Designing a minibinder against a KTSC domain protein

A tryptophan on a strand is the landmark of this site on the target, a KTSC domain-containing protein from the Bacteroidota/Chlorobiota group. Around it lie a helix with aromatic and charged side chains, and loops bearing phenylalanine and arginines.

Target sequence: MLKKKNDYSVIVYFEDGTSPKKWMFVHKLNGFKMFLNKEHPTWQYMNVYNRRTRAFMRQFKRDSFIPPFIQE

The starting binder, a helical protein of 91 residues: MSKKEELEEVDKNLDESILEDAYYFIQGKFGEYIEENGLEDMSDDEQDKAFDKFFKKAIKKLRKKKKENPDLGLIESLHLAFSGNWIKDFN

All structures and binding outcomes here are computed, not measured. Each trial mutates the template, meaning the best binder so far, and mutated positions always belong to the binder.

Trial 1. Problem: Binder Y24 rests against target G31 and M34, while binder E40, in a loop, grazes target M24. Can Y to K at position 24 with E to F at position 40 be regarded as beneficial? Solution: No, the pair is predicted to be highly detrimental. No reliable bound structure emerges. Putting a charge on a nonpolar patch may be responsible, though this trial cannot separate the mutations.

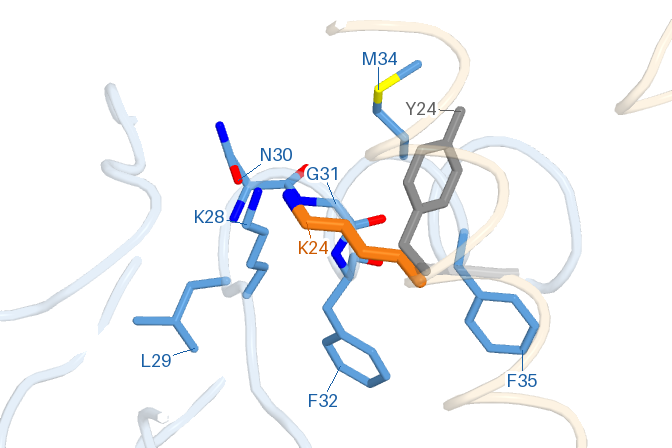
Y to K at position 24, overlaid on the earlier pose near target G31, M34 and F35, with the old side chain gray, the new one orange and target residues blue. Dashes in these pictures mark polar contacts in a single prediction; the text counts only contacts that most of the models share.

Trial 2. Problem: The backbone of binder G28 hydrogen-bonds to target W23, and binder D48 forms salt bridges with target R51 and R52. Does G to F at position 28 with D to W at position 48 raise binding? Solution: It doesn't; it lowers predicted binding. The variant's placement is uncertain. Crowding beside the target tryptophan, lost charge pairing, or both could be the cause.

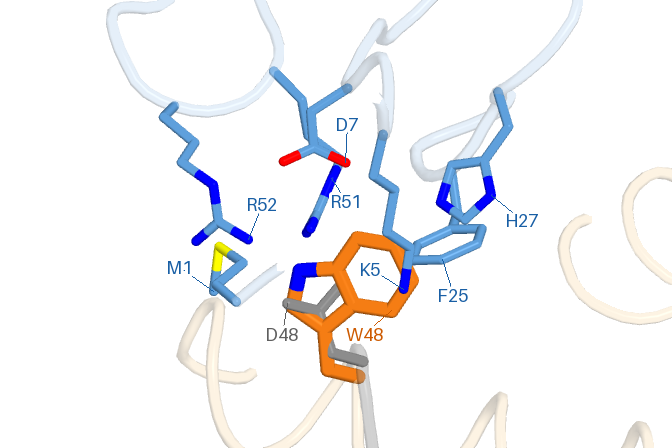
D to W at position 48, overlaid on the earlier pose near target F25, R51 and R52.

Trial 3. Problem: Binder Y24, on helix 2, lies against target G31 and M34. How would Y to K at position 24 alone change the interaction? Solution: It would be expected to weaken it. With no dependable complex to inspect, the likely reading is that a charged, flexible lysine replaces the ring's nonpolar surface poorly.

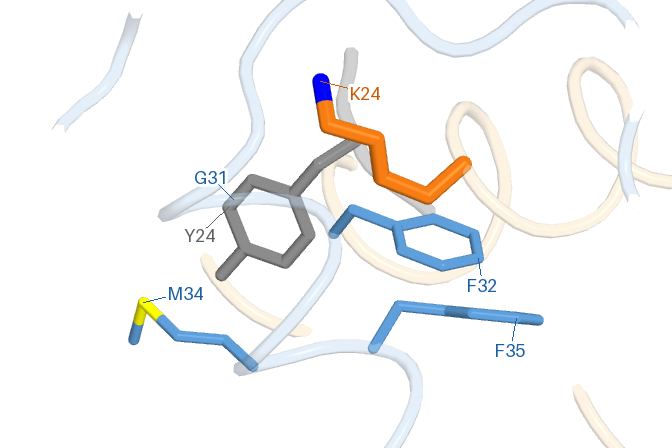
Y to K at position 24, with target G31, F32, M34 and F35.

Trial 4. Problem: Binder G28, also on helix 2, meets target W23 through its backbone. Is G to H at position 28 beneficial for engaging the target? Solution: No, it is computed to be detrimental. The binder finds no clear placement. Glycine probably lets the helix approach the target more closely than a bulky side chain allows.

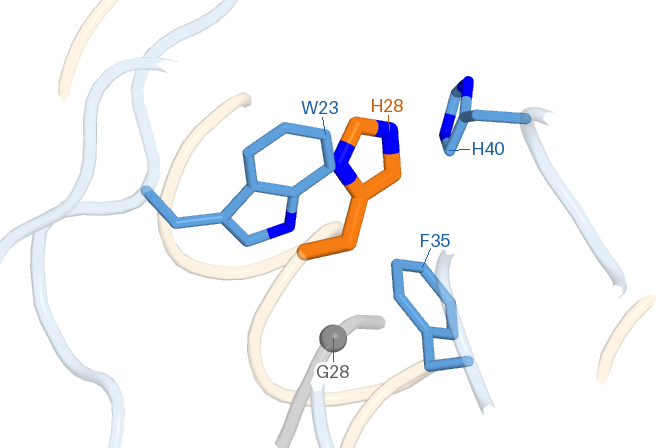
G to H at position 28, with target W23, F35 and H40.

Trial 5. Problem: Binder G28 hydrogen-bonds to target W23, and binder D44, on helix 3, pairs with target R51, R52 and R54. Does G to M at position 28 with D to W at position 44 raise binding? Solution: It doesn't; modelled binding falls. No trustworthy structure results. Every larger residue tried at position 28 accompanies a loss, which suggests crowding, but the new tryptophan may also contribute.

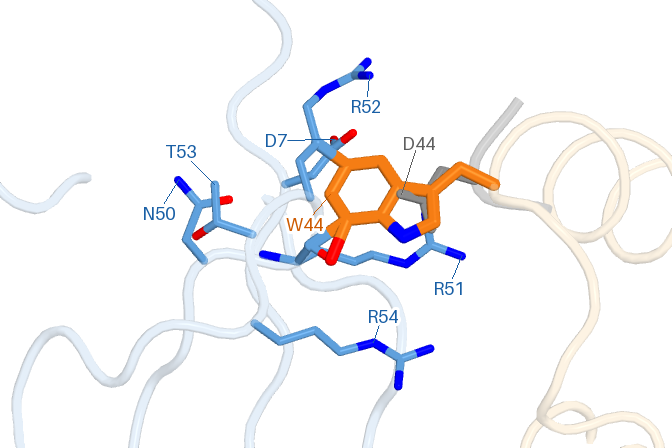
D to W at position 44, with target R51, R52 and R54.

Trial 6. Problem: Binder E32, on helix 2, leans on target W23 and hydrogen-bonds to target H40. How would E to Q at position 32 change the interaction? Solution: It is predicted to weaken it. The bound arrangement is unresolved. Glutamine keeps roughly the shape of glutamate, so the negative charge may be what matters against this lysine-rich target.

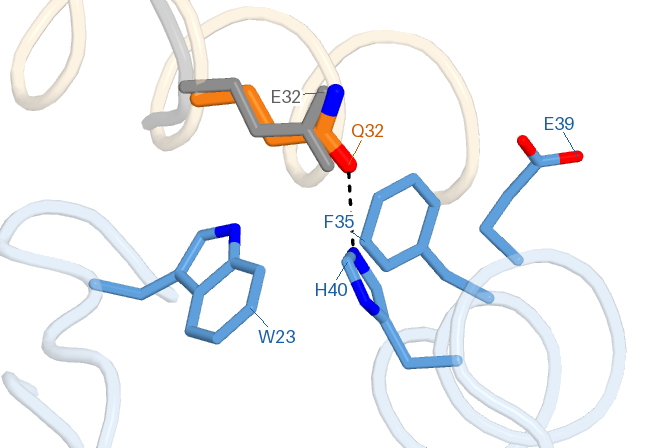
E to Q at position 32, with target W23, E39 and H40.

Trial 7. Problem: Binder G31 just brushes target W23, and binder H79, on helix 4, hydrogen-bonds to target E39. Can G to N at position 31 with H to K at position 79 be regarded as beneficial? Solution: Yes, the predicted benefit is large, and both mutations enter the template. Binder N31 lies against target K22, and binder K79 forms a salt bridge with target E39. The binder shifts, bringing its D21 onto target F35 and its Y24 onto target W23, while its Y24, F25 and Q27 leave target G31, E39 and V26, respectively. The charge pair, the added packing and the new seating could all help, so neither mutation earns sole credit.

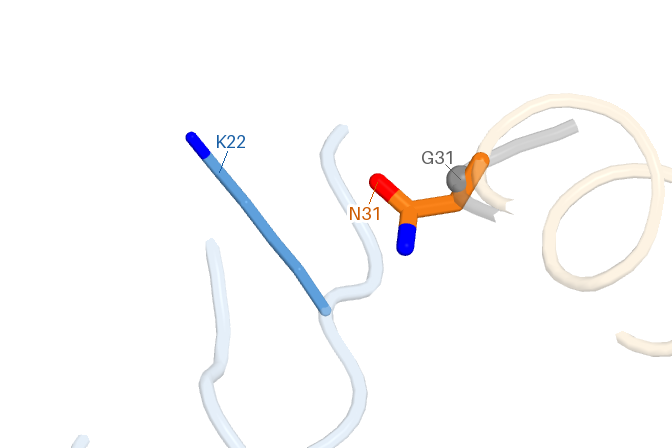
G to N at position 31 beside target K22, with the old binder overlaid on the new pose.

Trial 8. Problem: Binder F25 now skims target F35, while binder K79 pairs with target E39. Does F to L at position 25 with K to R at position 79 raise binding? Solution: It doesn't; it lowers computed binding. Leucine still skims the ring and arginine keeps the salt bridge, so the contacts do not explain the loss.

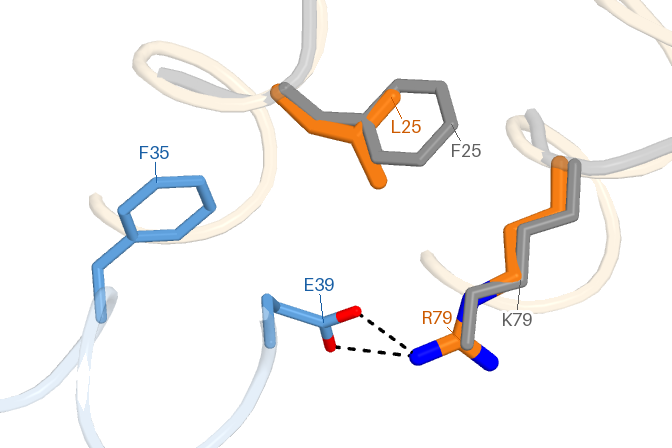
K to R at position 79 and F to L at position 25, with target F35 and E39.

Trial 9. Problem: Binder D21 rests on target F35 and pairs with target K38. Binder Y24 nestles among target W23, V26, F32 and F35, hydrogen-bonding to target W23 and the backbone of target H27. How would D to E at position 21 with Y to M at position 24 change the interaction? Solution: It would weaken it greatly, by prediction. No convincing complex forms. The longer acid may misplace its charge, or flexible methionine may fill the pocket poorly.

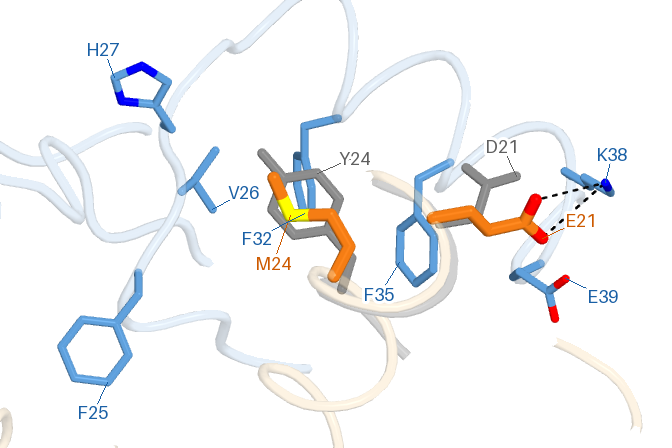
Y to M at position 24 and D to E at position 21, with target V26, F32, F35 and K38.

Trial 10. Problem: Binder I75, on helix 4, makes only glancing contact with target E39. Is I to Y at position 75 beneficial? Solution: No, it is modelled as strongly detrimental. The tyrosine presses against target K38 and E39 and hydrogen-bonds to the latter, but binder D21 comes off target F35. The added bulk may disturb a neighboring arrangement worth more than the new contacts.

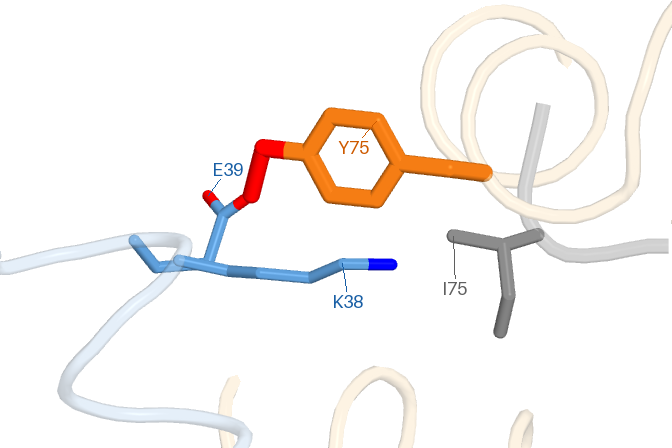
I to Y at position 75 beside target K38 and E39, with the old binder overlaid on the new pose.

Trial 11. Problem: Binder D21 contacts target F35 and K38, and binder I75 grazes target E39. Does D to A at position 21 with I to L at position 75 raise binding? Solution: It doesn't; predicted binding drops sharply. Alanine scarcely reaches target F35, and leucine only brushes target K38 and E39. Losing the aspartate's salt bridge is a plausible cause, although the leucine could share the blame.

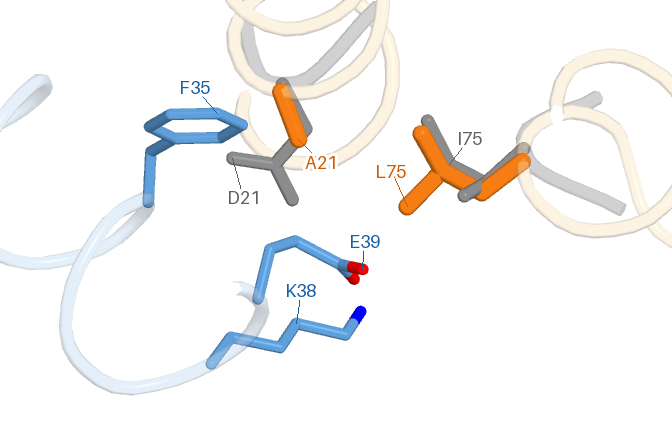
D to A at position 21 and I to L at position 75, with target F35, K38 and E39.

Trial 12. Problem: Binder Y24 fills the pocket of target W23, V26, F32 and F35, while binder F25 lightly touches target F35. How would Y to S at position 24 with F to H at position 25 change the interaction? Solution: It would be expected to weaken it severely. Serine touches target G31 and hydrogen-bonds to its backbone, and histidine skims target F35 and E39. The binder shifts, its D21 trading target F35 for M34 and its Q27 losing a hydrogen bond to the backbone of target F25. Serine is probably too small and polar for the pocket, though its effect is not isolated.

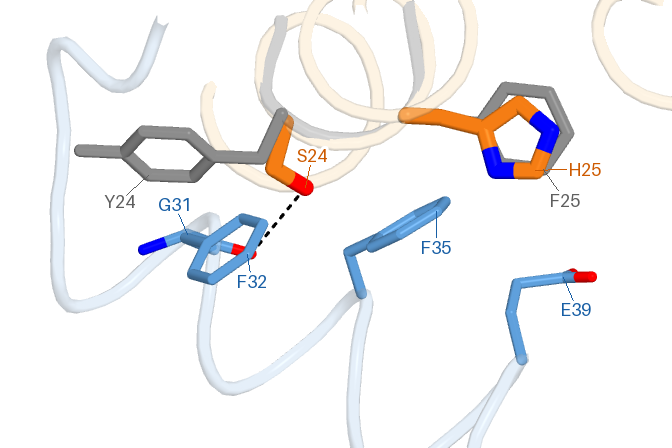
Y to S at position 24 and F to H at position 25 near target G31, F32, F35 and E39, with the old binder overlaid on the new pose.

Trial 13. Problem: Binder D44 forms a salt bridge with target R54, and its backbone hydrogen-bonds to target R51. Can D to L at position 44 be regarded as beneficial? Solution: Yes, it is predicted to be highly beneficial, and it joins the template. Leucine keeps the backbone bond and lies along target R51 and R52. Binder Y23 and Q47 gain hydrogen bonds to target H27 and R51, respectively. Arginine has a nonpolar stem, and covering such stems, together with the new bonds, apparently outweighs the lost salt bridge.

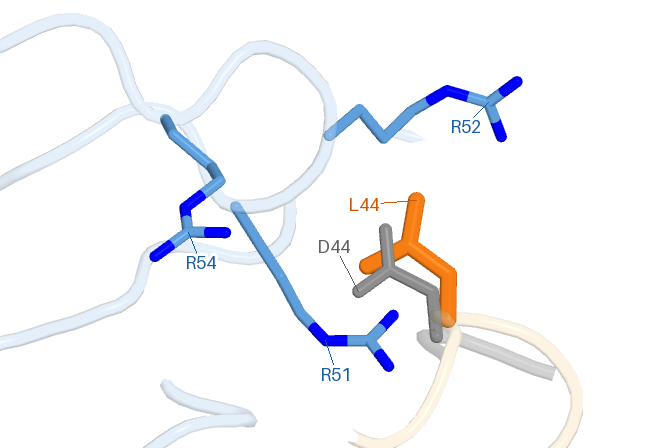
D to L at position 44, with target R51, R52 and R54.

Trial 14. Problem: Binder S17, on helix 2, hardly reaches target K38, and binder Q47, on helix 3, hydrogen-bonds to target R51. Does S to Q at position 17 with Q to I at position 47 raise binding? Solution: It doesn't; computed binding is about flat, and the template stays. Glutamine contacts target M34 and the backbone of target G31, while isoleucine settles on target M24 and F25. Binder Y23, L44 and position 47 lose hydrogen bonds, so gains and losses may cancel.

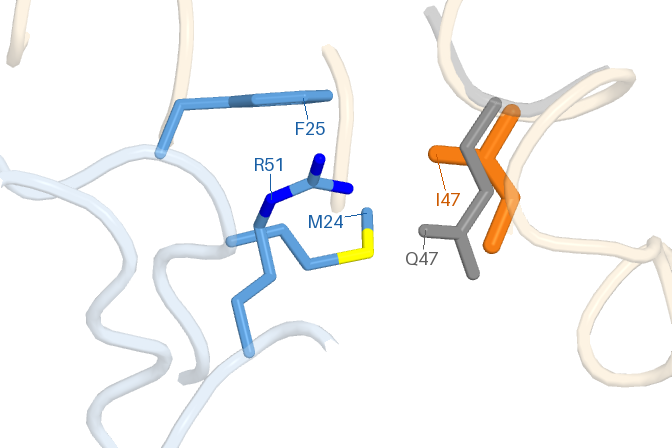
Q to I at position 47, with target M24, F25 and R51.

Trial 15. Problem: Binder Q27, on helix 2, lies against target W23 and F25 and hydrogen-bonds to the backbone of target M24 and F25. Binder Q47 hydrogen-bonds to target R51. How would Q to D at position 27 with Q to E at position 47 change the interaction? Solution: It is predicted to strengthen it, and both mutations are carried forward. Aspartate keeps the old contacts, both acids pack against target M24, and glutamate forms salt bridges with target R51 and R54. Binder Y23 and N31 gain packing on target F25 and M24, respectively, while binder Y24 stops packing against target W23. Charge pairing with the arginines is a likely contributor, but neither mutation is tested alone.

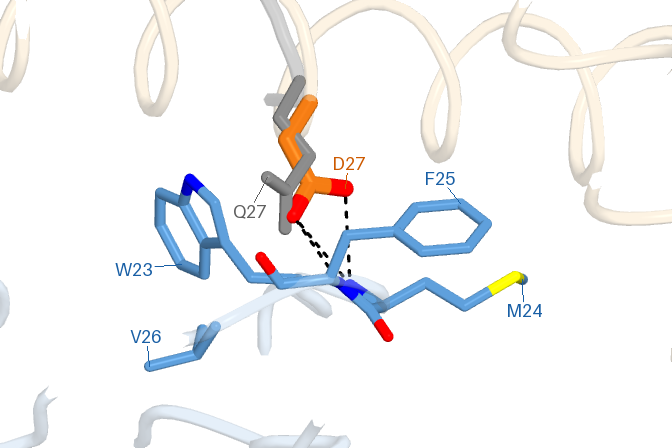
Q to D at position 27, with target W23, M24, F25 and V26.

Trial 16. Problem: Binder Y24 sits against target V26, F32 and F35, and hydrogen-bonds to target W23 and the backbone of target H27. Is Y to L at position 24 beneficial? Solution: No, it is modelled as essentially inconsequential, and the template keeps tyrosine. Leucine retains the backbone bond to target W23 and the packing on target F32 and F35, but gives up target V26 and H27. Suitably shaped nonpolar bulk seems to matter more here than the tyrosine's hydroxyl.

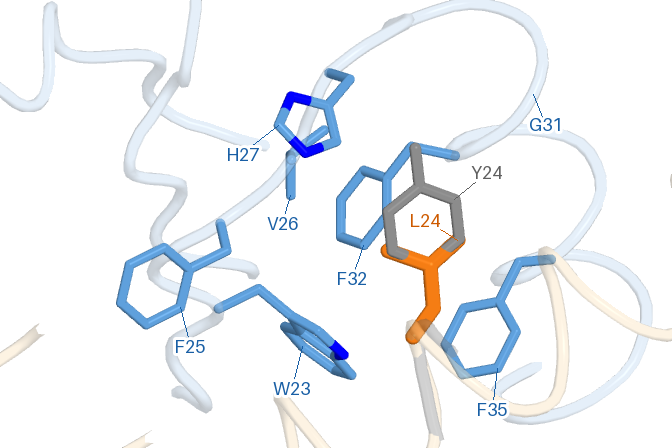
Y to L at position 24, with target W23, V26, H27, F32 and F35.

The best design overall comes from trial 15 and is predicted to bind far better than the start. It carries Q to D at position 27, G to N at position 31, D to L at position 44, Q to E at position 47 and H to K at position 79.

Final sequence: MSKKEELEEVDKNLDESILEDAYYFIDGKFNEYIEENGLEDMSLDEEDKAFDKFFKKAIKKLRKKKKENPDLGLIESLKLAFSGNWIKDFN

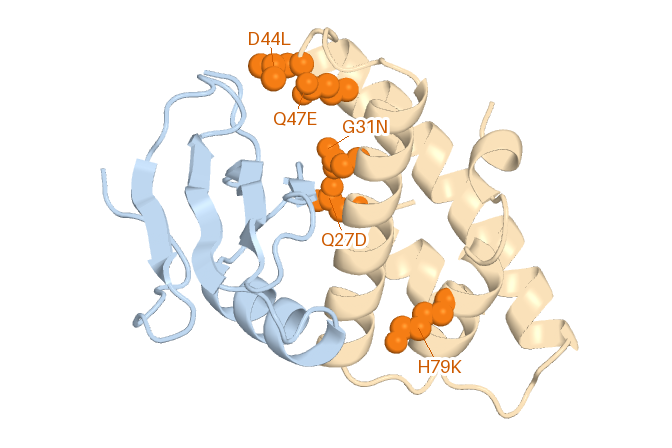
The whole final complex, with the target pale blue, the binder pale orange and side chains that differ from the start as orange spheres.

The predictions favor a binder whose helix 2 carries much of the interface. They favor tyrosine or leucine at position 24 against target F32 and F35, aspartate at 21 beside target K38, a hydrogen-bonding residue such as aspartate at 27, glycine at 28, and glutamate at 32, which ends up paired with target K21. Binder Y23, F30 and F51 supply aromatic rings around target F25.

At the target's arginine loop, the favored mix is nonpolar and acidic: leucine at binder position 44, with acids at 47 and 48. Asparagine at 31 against target K22 and lysine at 79 opposite target E39 are favored as a pair. The predictions argue against lysine at 24, bulk at 28, glutamine at 32 and tyrosine at 75. On the weaker evidence of paired mutations, they also discourage replacing binder D21 or F25, or putting serine or methionine at 24.